Refining a minibinder against a nuclear transport factor 2 family protein

The target was a nuclear transport factor 2 family protein from Bacteroidota, or possibly one domain of it: MKYLLAASMLCFCVICHAQSTDEQAIRAVMNQQVTAWNNGDIESFMQTYLKSDSIMFIGHNGITYGWDSTLAHYKRGYPDRATMGKLTFELKELKPLCGNYYFVVGKFMLEREKGNASGHFDLLFKKVAGKWYIVSDHTS

The starting design was a minibinder of 66 residues: QDLGQMSEEQLREMLRRLRHLAEGEEGEEREALLRIMAMFRRELRQRRANNGDPDADSFRDADQQQ

Co-folded model of the target and the binder:
Amino acid sequence: MKYLLAASMLCFCVICHAQSTDEQAIRAVMNQQVTAWNNGDIESFMQTYLKSDSIMFIGHNGITYGWDSTLAHYKRGYPDRATMGKLTFELKELKPLCGNYYFVVGKFMLEREKGNASGHFDLLFKKVAGKWYIVSDHTS
Amino acid sequence: QDLGQMSEEQLREMLRRLRHLAEGEEGEEREALLRIMAMFRRELRQRRANNGDPDADSFRDADQQQ
């Protein structure tokens, strides 16, 4: 009788932990973005994107293709710390897809003395060599 | 999978993005992207059916059935 109760509690804990491994990795990448941005380090922020000519960044003014162009886009849009502000995310959906793909929907907030900004984003992630990278980013 | 938060236009936009990514891949990676695209197409078809177009024709008319 005593062993059955203990076994039931152990099984419950194991099931909860097993369901979060890829989600934990995705959340860690999102935290890496926040840390890099809030340190004023756009180059480190861009390490969360796959270094490929095929990635897409979709913003207010259209589509930017490729890692190098996306970096340049961010540097043009956020030329100083005052414009970068303090970034926070509110993650709304974190969904595994087929294969090595993961989908995230969320909100961003930028706190800035020049005026706060906010919006929504969706991200498609690809797992490459055991690490998750953004391959498509639509931010509005 | 629950895609209910995305609008019909957002679903079409994602299909264009997935197609572009798939053109840059081959083999099993390409196949995974095609399966993800099928998920989004299924959701879009379901919304068209629910929005009062239960007889939307995805095939040609009866002369293709010979």

The site lay mostly on the target's β-strands. These carried nonpolar and aromatic residues such as Met56, Ile58, Tyr65, Leu97, Tyr101 and Phe103, along with the polar or charged Asp122, Lys126, Ser136 and His138. Adjoining loops contributed Asp53, Ser54, Gly99 and Asn100. All structures and binding effects described here were computed, not measured.

Each variant was built on the best design so far, called the template, and compared with it. At the outset, the binder could not be placed on the target with confidence.

The first variant carried I36L in the binder's second helix, where Ile36 had no assignable partners. It ranked about level with the template, and its placement remained uncertain. Without a defined interface, this exchange of similar side chains revealed little, and Ile36 stayed.

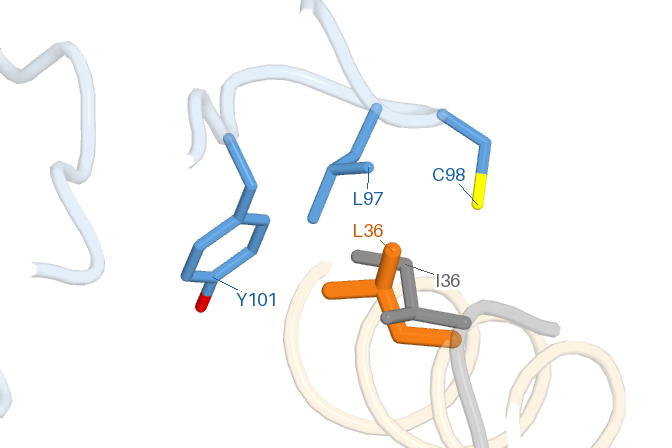
The I36L mutation is shown with the old side chain in gray, the new one in orange, and target Leu97, Cys98 and Tyr101 in blue. Only one of the repeated predictions is pictured each time, with dashes for its possible hydrogen bonds; the discussion ignores those that don't recur across predictions.

E29D shortened an acidic side chain in the same helix, where the partners of Glu29 were likewise unknown. The variant ranked far higher and became the template. The binder now had a defined position, with Asp29 forming a salt bridge to target Lys126. Aspartate has one less methylene group than glutamate, which may have held its charge more steadily against the lysine.

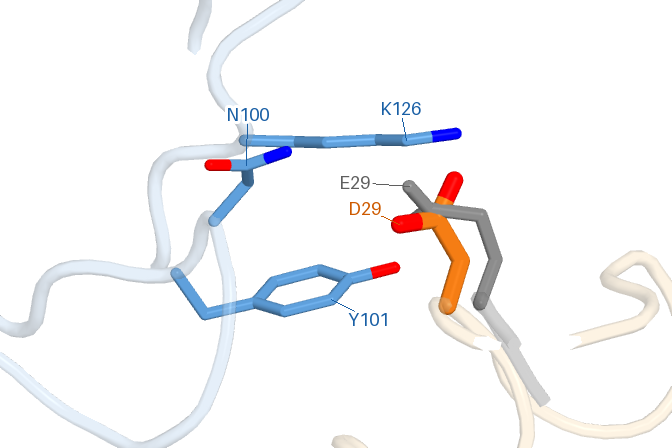
E29D is shown with target Asn100, Tyr101 and Lys126.

The next variant combined E13S and L33W. Binder Glu13, in the first helix, lay against target Ile58 and His138 and hydrogen-bonded to the latter, while Leu33, in the second, touched target Tyr101. The ranking fell sharply, and both mutations were discarded. The binder no longer had a reliable placement. Serine may have been too short to reach His138, or tryptophan too bulky beside Tyr101, but the effects could not be separated.

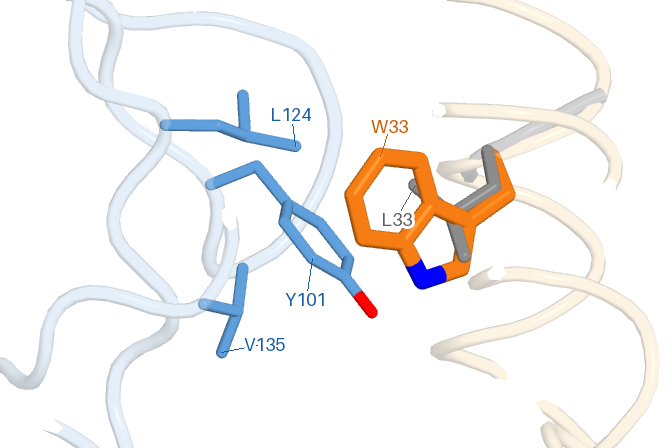
L33W is shown with target Tyr101, Leu124 and Val135, with the variant laid onto the earlier design's pose.

H20Y and G24H came together in the first helix. His20 contacted target Met56 and Tyr65 and hydrogen-bonded to the backbone of Ser54, whereas Gly24 had no consistent partner. The modelled interaction became much stronger, and both mutations entered the template. Tyr20 rested against Ser54, Met56 and Tyr65, and His24 also reached Ser54, although binder Glu13 lost contact with target Ile58, as did binder Leu21 with Met56. The larger side chains probably covered this part of the site more fully, but neither could be credited alone.

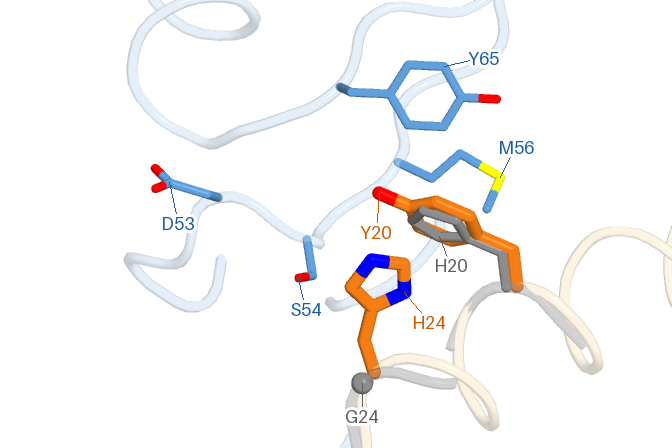
H20Y and G24H are shown with target Asp53, Ser54, Met56 and Tyr65.

E13Q removed the charge from Glu13, which touched and hydrogen-bonded to target His138. The ranking hardly moved, so the template stood. Glutamine preserved both contacts, suggesting that they did not require a negative charge.

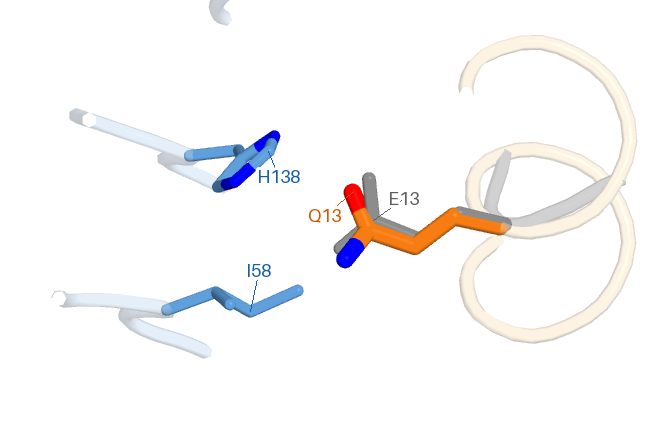
E13Q is shown with target Ile58 and His138.

Q46R added a positive charge in the second helix, where Gln46 made no lasting contact with the target. The variant ranked about the same and was set aside. Arg46 found no partner either, probably because it lay too far from the site.

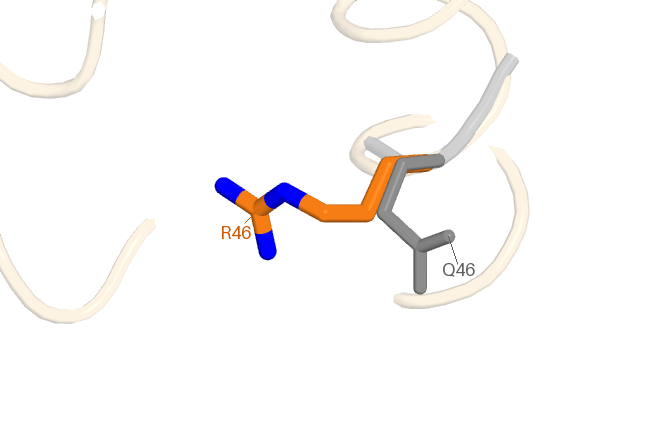
Q46R is shown with no target residue close enough to draw.

D29G and A32V were paired in the second helix. Asp29 lay against target Lys126 in a salt bridge, and Ala32 touched target Cys98 and Tyr101. This variant ranked far lower and was dropped. Gly29 made no regular contact, and Val32 retained only Tyr101. Losing the salt bridge was a plausible cause, though glycine can also loosen a helix and the branched valine may have fitted poorly.

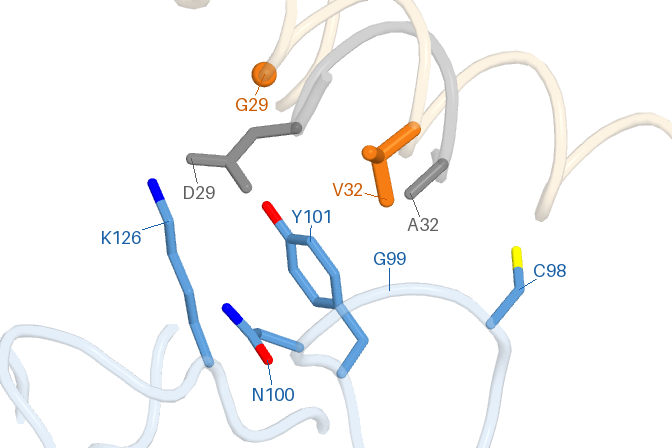
D29G and A32V are shown with target Cys98, Gly99, Asn100, Tyr101 and Lys126.

Y20K replaced the binder ring that lay against target Ser54, Met56 and Tyr65. The modelled interaction weakened greatly, so Tyr20 was kept. Lysine still reached Met56 and Tyr65 but missed Ser54. Elsewhere, binder Leu21 regained Met56, and binder Glu13 stopped packing against target His138. A flexible, charged chain probably covered this largely nonpolar patch less well than a ring.

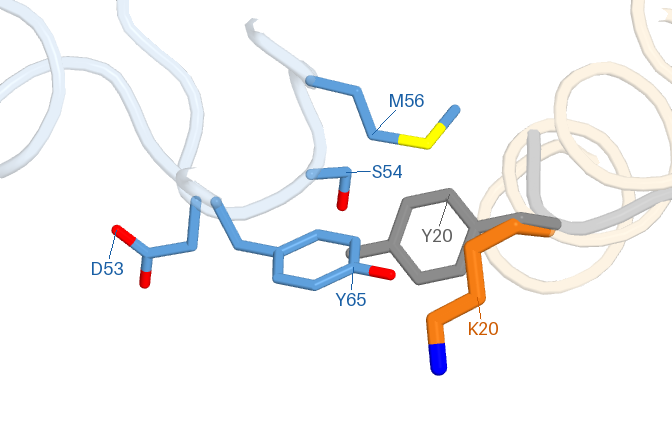
Y20K is shown with target Asp53, Ser54, Met56 and Tyr65.

R17F put an aromatic ring into the first helix. Arg17 lay along target Met56 and Ile58, formed a salt bridge with Asp122 and hydrogen-bonded to Ser136. The variant ranked far below the template and was rejected. Phe17 kept the nonpolar contacts and added target Ile63, but lost both polar bonds, while the binder's Leu21 gained Met56 and its Glu13 lost packing against His138. Extra nonpolar contact apparently could not replace the bonds made by arginine's tip.

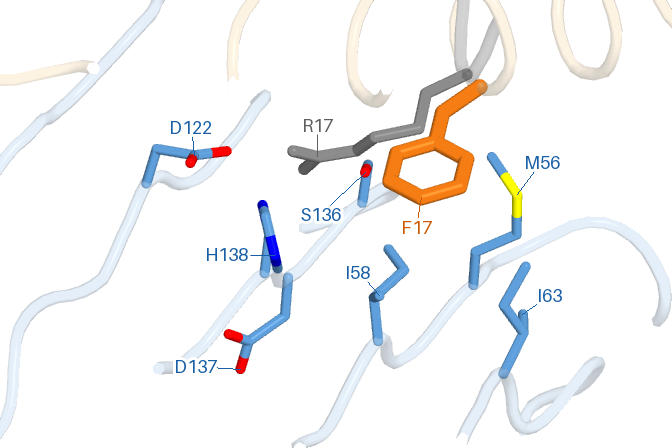
R17F is shown with target residues including Met56, Ile58, Ile63, Asp122 and Ser136.

R17K exchanged the same arginine, with its nonpolar and polar partners, for another positive residue. It ranked lower, and Arg17 remained. Lysine retained Met56, Ile58 and the salt bridge to Asp122, but not the hydrogen bond to Ser136. Together, the two substitutions suggested that charge supplied only part of arginine's value, with its broad, hydrogen-bonding guanidinium group supplying more.

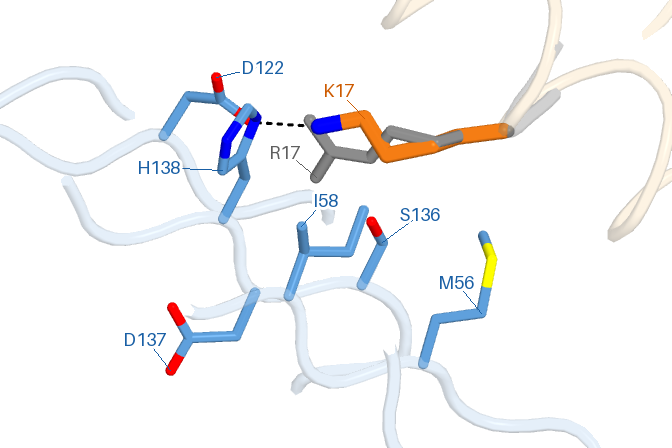
R17K is shown with target residues including Met56, Ile58, Asp122 and Ser136.

D29E restored the original glutamate where Asp29 paired with target Lys126. The modelled interaction grew weaker, and aspartate was retained. Glu29 still touched Lys126 but hydrogen-bonded to target Tyr101 in place of the salt bridge, and binder Ala32 lost target Cys98. This supported the idea that the acid's length mattered as well as its charge.

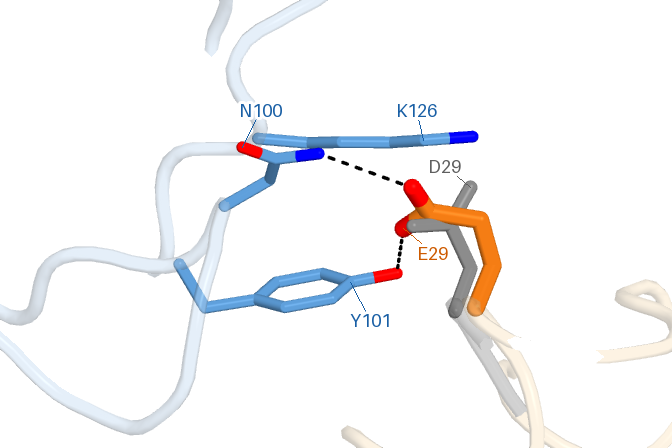
D29E is shown with target Asn100, Tyr101 and Lys126.

Q5F altered a loop near the binder's amino terminus, where Gln5 only grazed target Glu93. The variant ranked higher and took over as the template. Phe5 settled against target Glu93, Lys95, Phe103 and Val105, although binder Glu13 ceased packing against His138. The ring probably extended the interface by covering nonpolar side chains and the carbon stems of their charged neighbours.

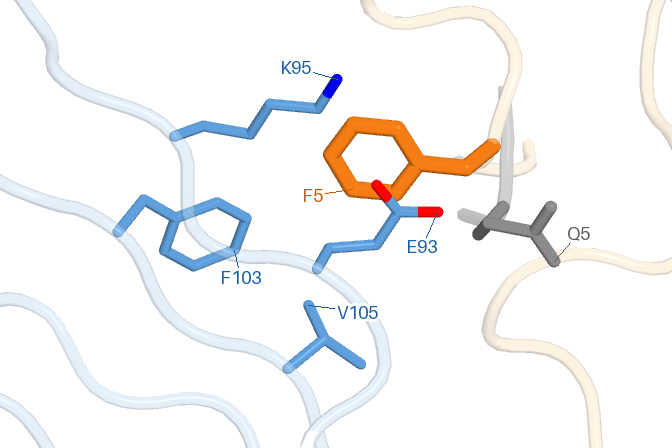
Q5F is shown with target Glu93, Lys95, Phe103 and Val105.

M37R replaced a second-helix methionine that had no regular target partner. The rank was essentially unchanged, and the mutation was not kept. Arg37 also stayed out of the interface. Binder Glu13 regained packing against target His138 while binder Asp29 lost it against Lys126, with no evident net effect.

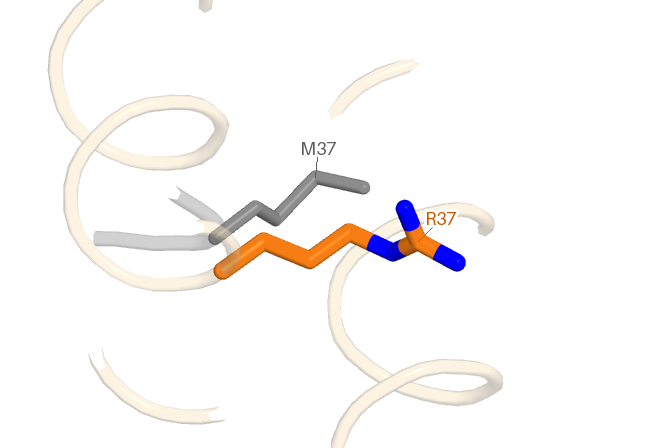
M37R is shown with no target residue near enough to include.

I36M changed the binder isoleucine that now sat against target Leu97, Cys98 and Tyr101. The variant ranked lower, leaving Ile36 in place. Methionine touched the same residues, but binder Arg35 lost contact with Cys98. The longer, more flexible chain may have fitted less snugly. The earlier leucine variant offered no fair comparison, since that binder lacked a settled position.

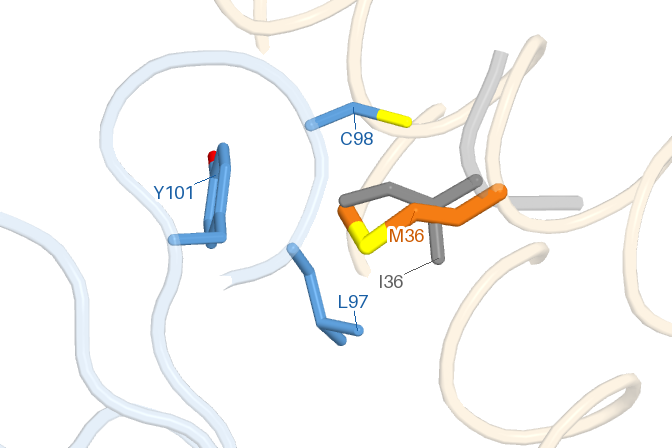
I36M is shown with target Leu97, Cys98 and Tyr101.

E13Q was tried again on the current template, where Glu13 hydrogen-bonded to target His138 and sat near the like charge of target Asp122. The two designs ranked about equally, and Glu13 stayed. Glutamine kept the bond and added packing against His138, so any charge repulsion it relieved was probably minor.

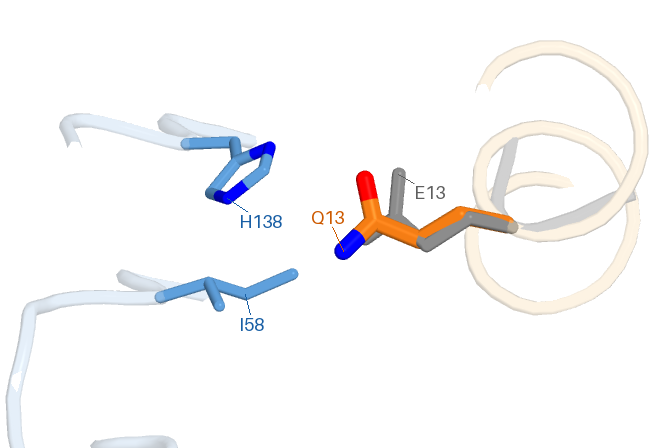
E13Q is shown beside target Ile58 and His138.

S58E introduced an acid into a binder loop where Ser58 had no persistent target contact. It made no appreciable difference to the ranking and was left out. Glu58 did not engage the target either.

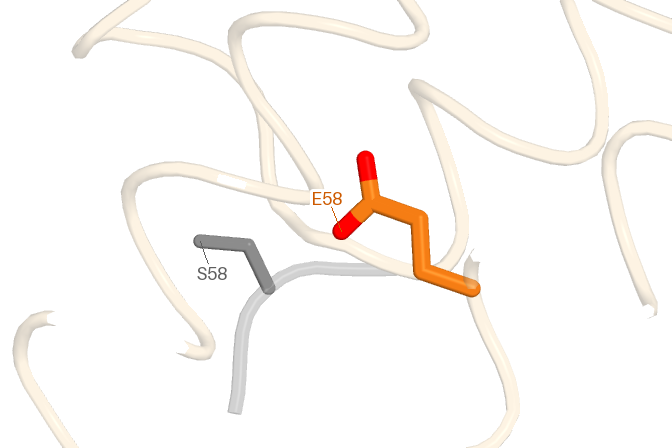
S58E is shown with the old binder laid onto the new pose and no target residue close enough to draw.

R16Y replaced a first-helix arginine that lacked a steady partner on the target. The modelled interaction stayed about as strong, and the template was unchanged. Tyr16 hydrogen-bonded to target Tyr65, and binder Glu13 again packed against His138. The contacts did not explain why these additions brought no gain.

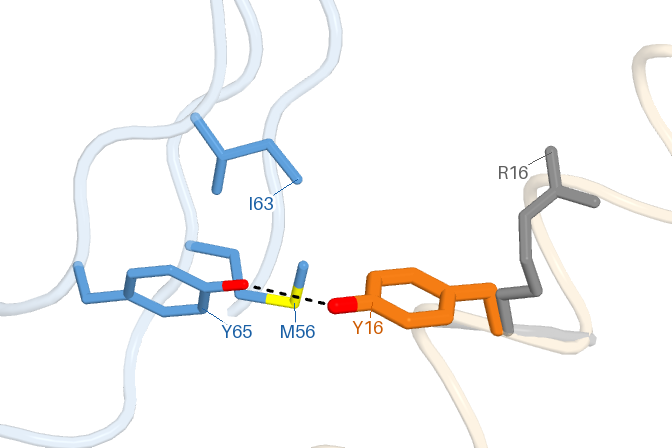
R16Y is shown with target Met56, Ile63 and Tyr65.

L21F enlarged a first-helix leucine that lightly brushed target Ser54, Leu124, Val135 and Ser136. The variant ranked alongside the template and was not adopted. Phe21 made fuller contact with Leu124, Val135 and Ser136 and also met target Met56. The cost of accommodating the ring may have offset the added packing.

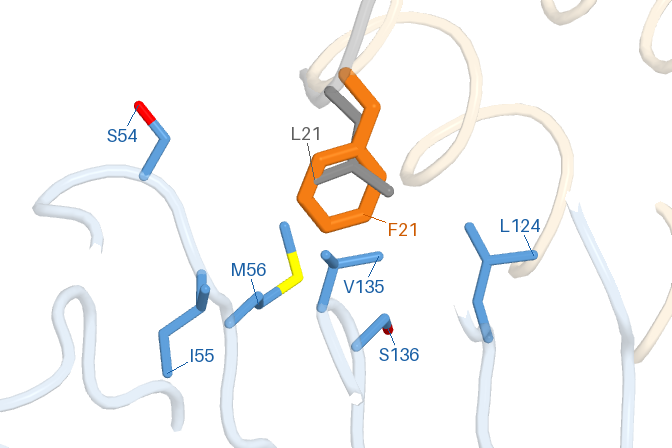
L21F is shown with target Ser54, Ile55, Met56, Leu124, Val135 and Ser136.

Q66H changed the binder's carboxy-terminal residue, which had no stable contact with the target. The ranking held roughly steady, and Gln66 was retained. Histidine likewise remained outside the interface.

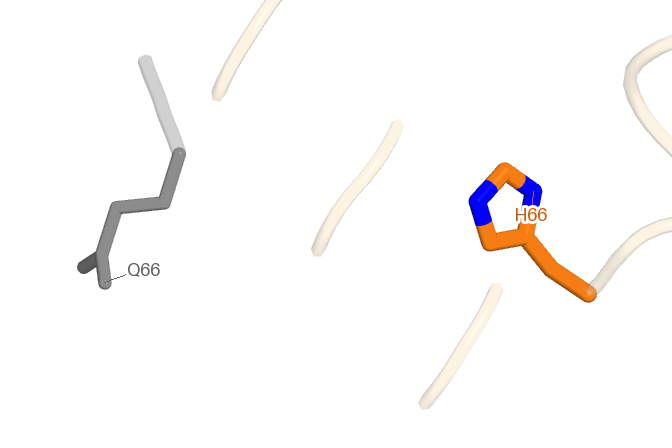
Q66H is shown with the old binder laid onto the new pose and no target residue within drawing range.

The best design overall carried Q5F, H20Y, G24H and E29D. It ranked far higher than the start and had a confidently predicted interface.

Its sequence was: QDLGFMSEEQLREMLRRLRYLAEHEEGEDREALLRIMAMFRRELRQRRANNGDPDADSFRDADQQQ

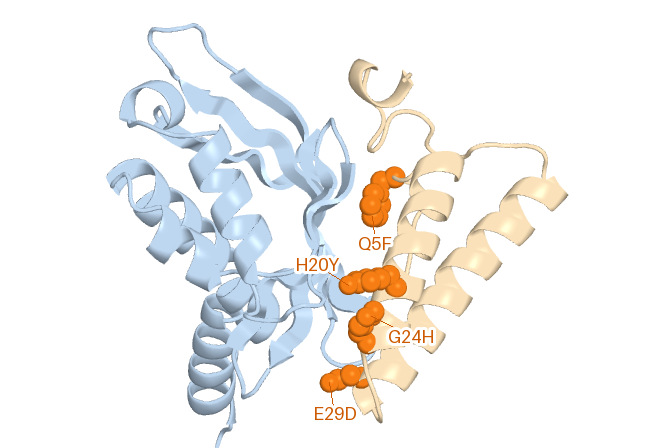
The whole final complex is shown with the target in pale blue, the binder in pale orange, and the side chains that differ from the start as orange spheres.

The predictions favored a binder that combined nonpolar coverage of the target's strands with precisely placed charges. On the first helix, that meant arginine at position 17, lying across target Met56 and Ile58 and bonding to Asp122 and Ser136. It also meant tyrosine at 20 against target Ser54, Met56 and Tyr65, accompanied by histidine at 24, whose separate value was untested. Position 13 accepted either glutamate or glutamine as a hydrogen-bond partner for target His138.

On the second helix, the predictions preferred a short acid at 29 for target Lys126, and isoleucine over methionine at 36 for target Leu97, Cys98 and Tyr101. In the amino-terminal loop, they favored an aromatic ring at 5 beside target Phe103 and Val105. Binder Met6, Met14, Ala32, Leu33 and Arg35 added packing, and binder Glu25 also paired with Lys126, though none was varied alone.

The changes to avoid, by these predictions, were removing the polar bonds of Arg17, replacing the ring at 20 with lysine, and lengthening the side chains at 29 or 36, as well as the pairs E13S with L33W and D29G with A32V. Mutations away from the interface brought no clear gain, and neither did the extra contacts at 16 and 21.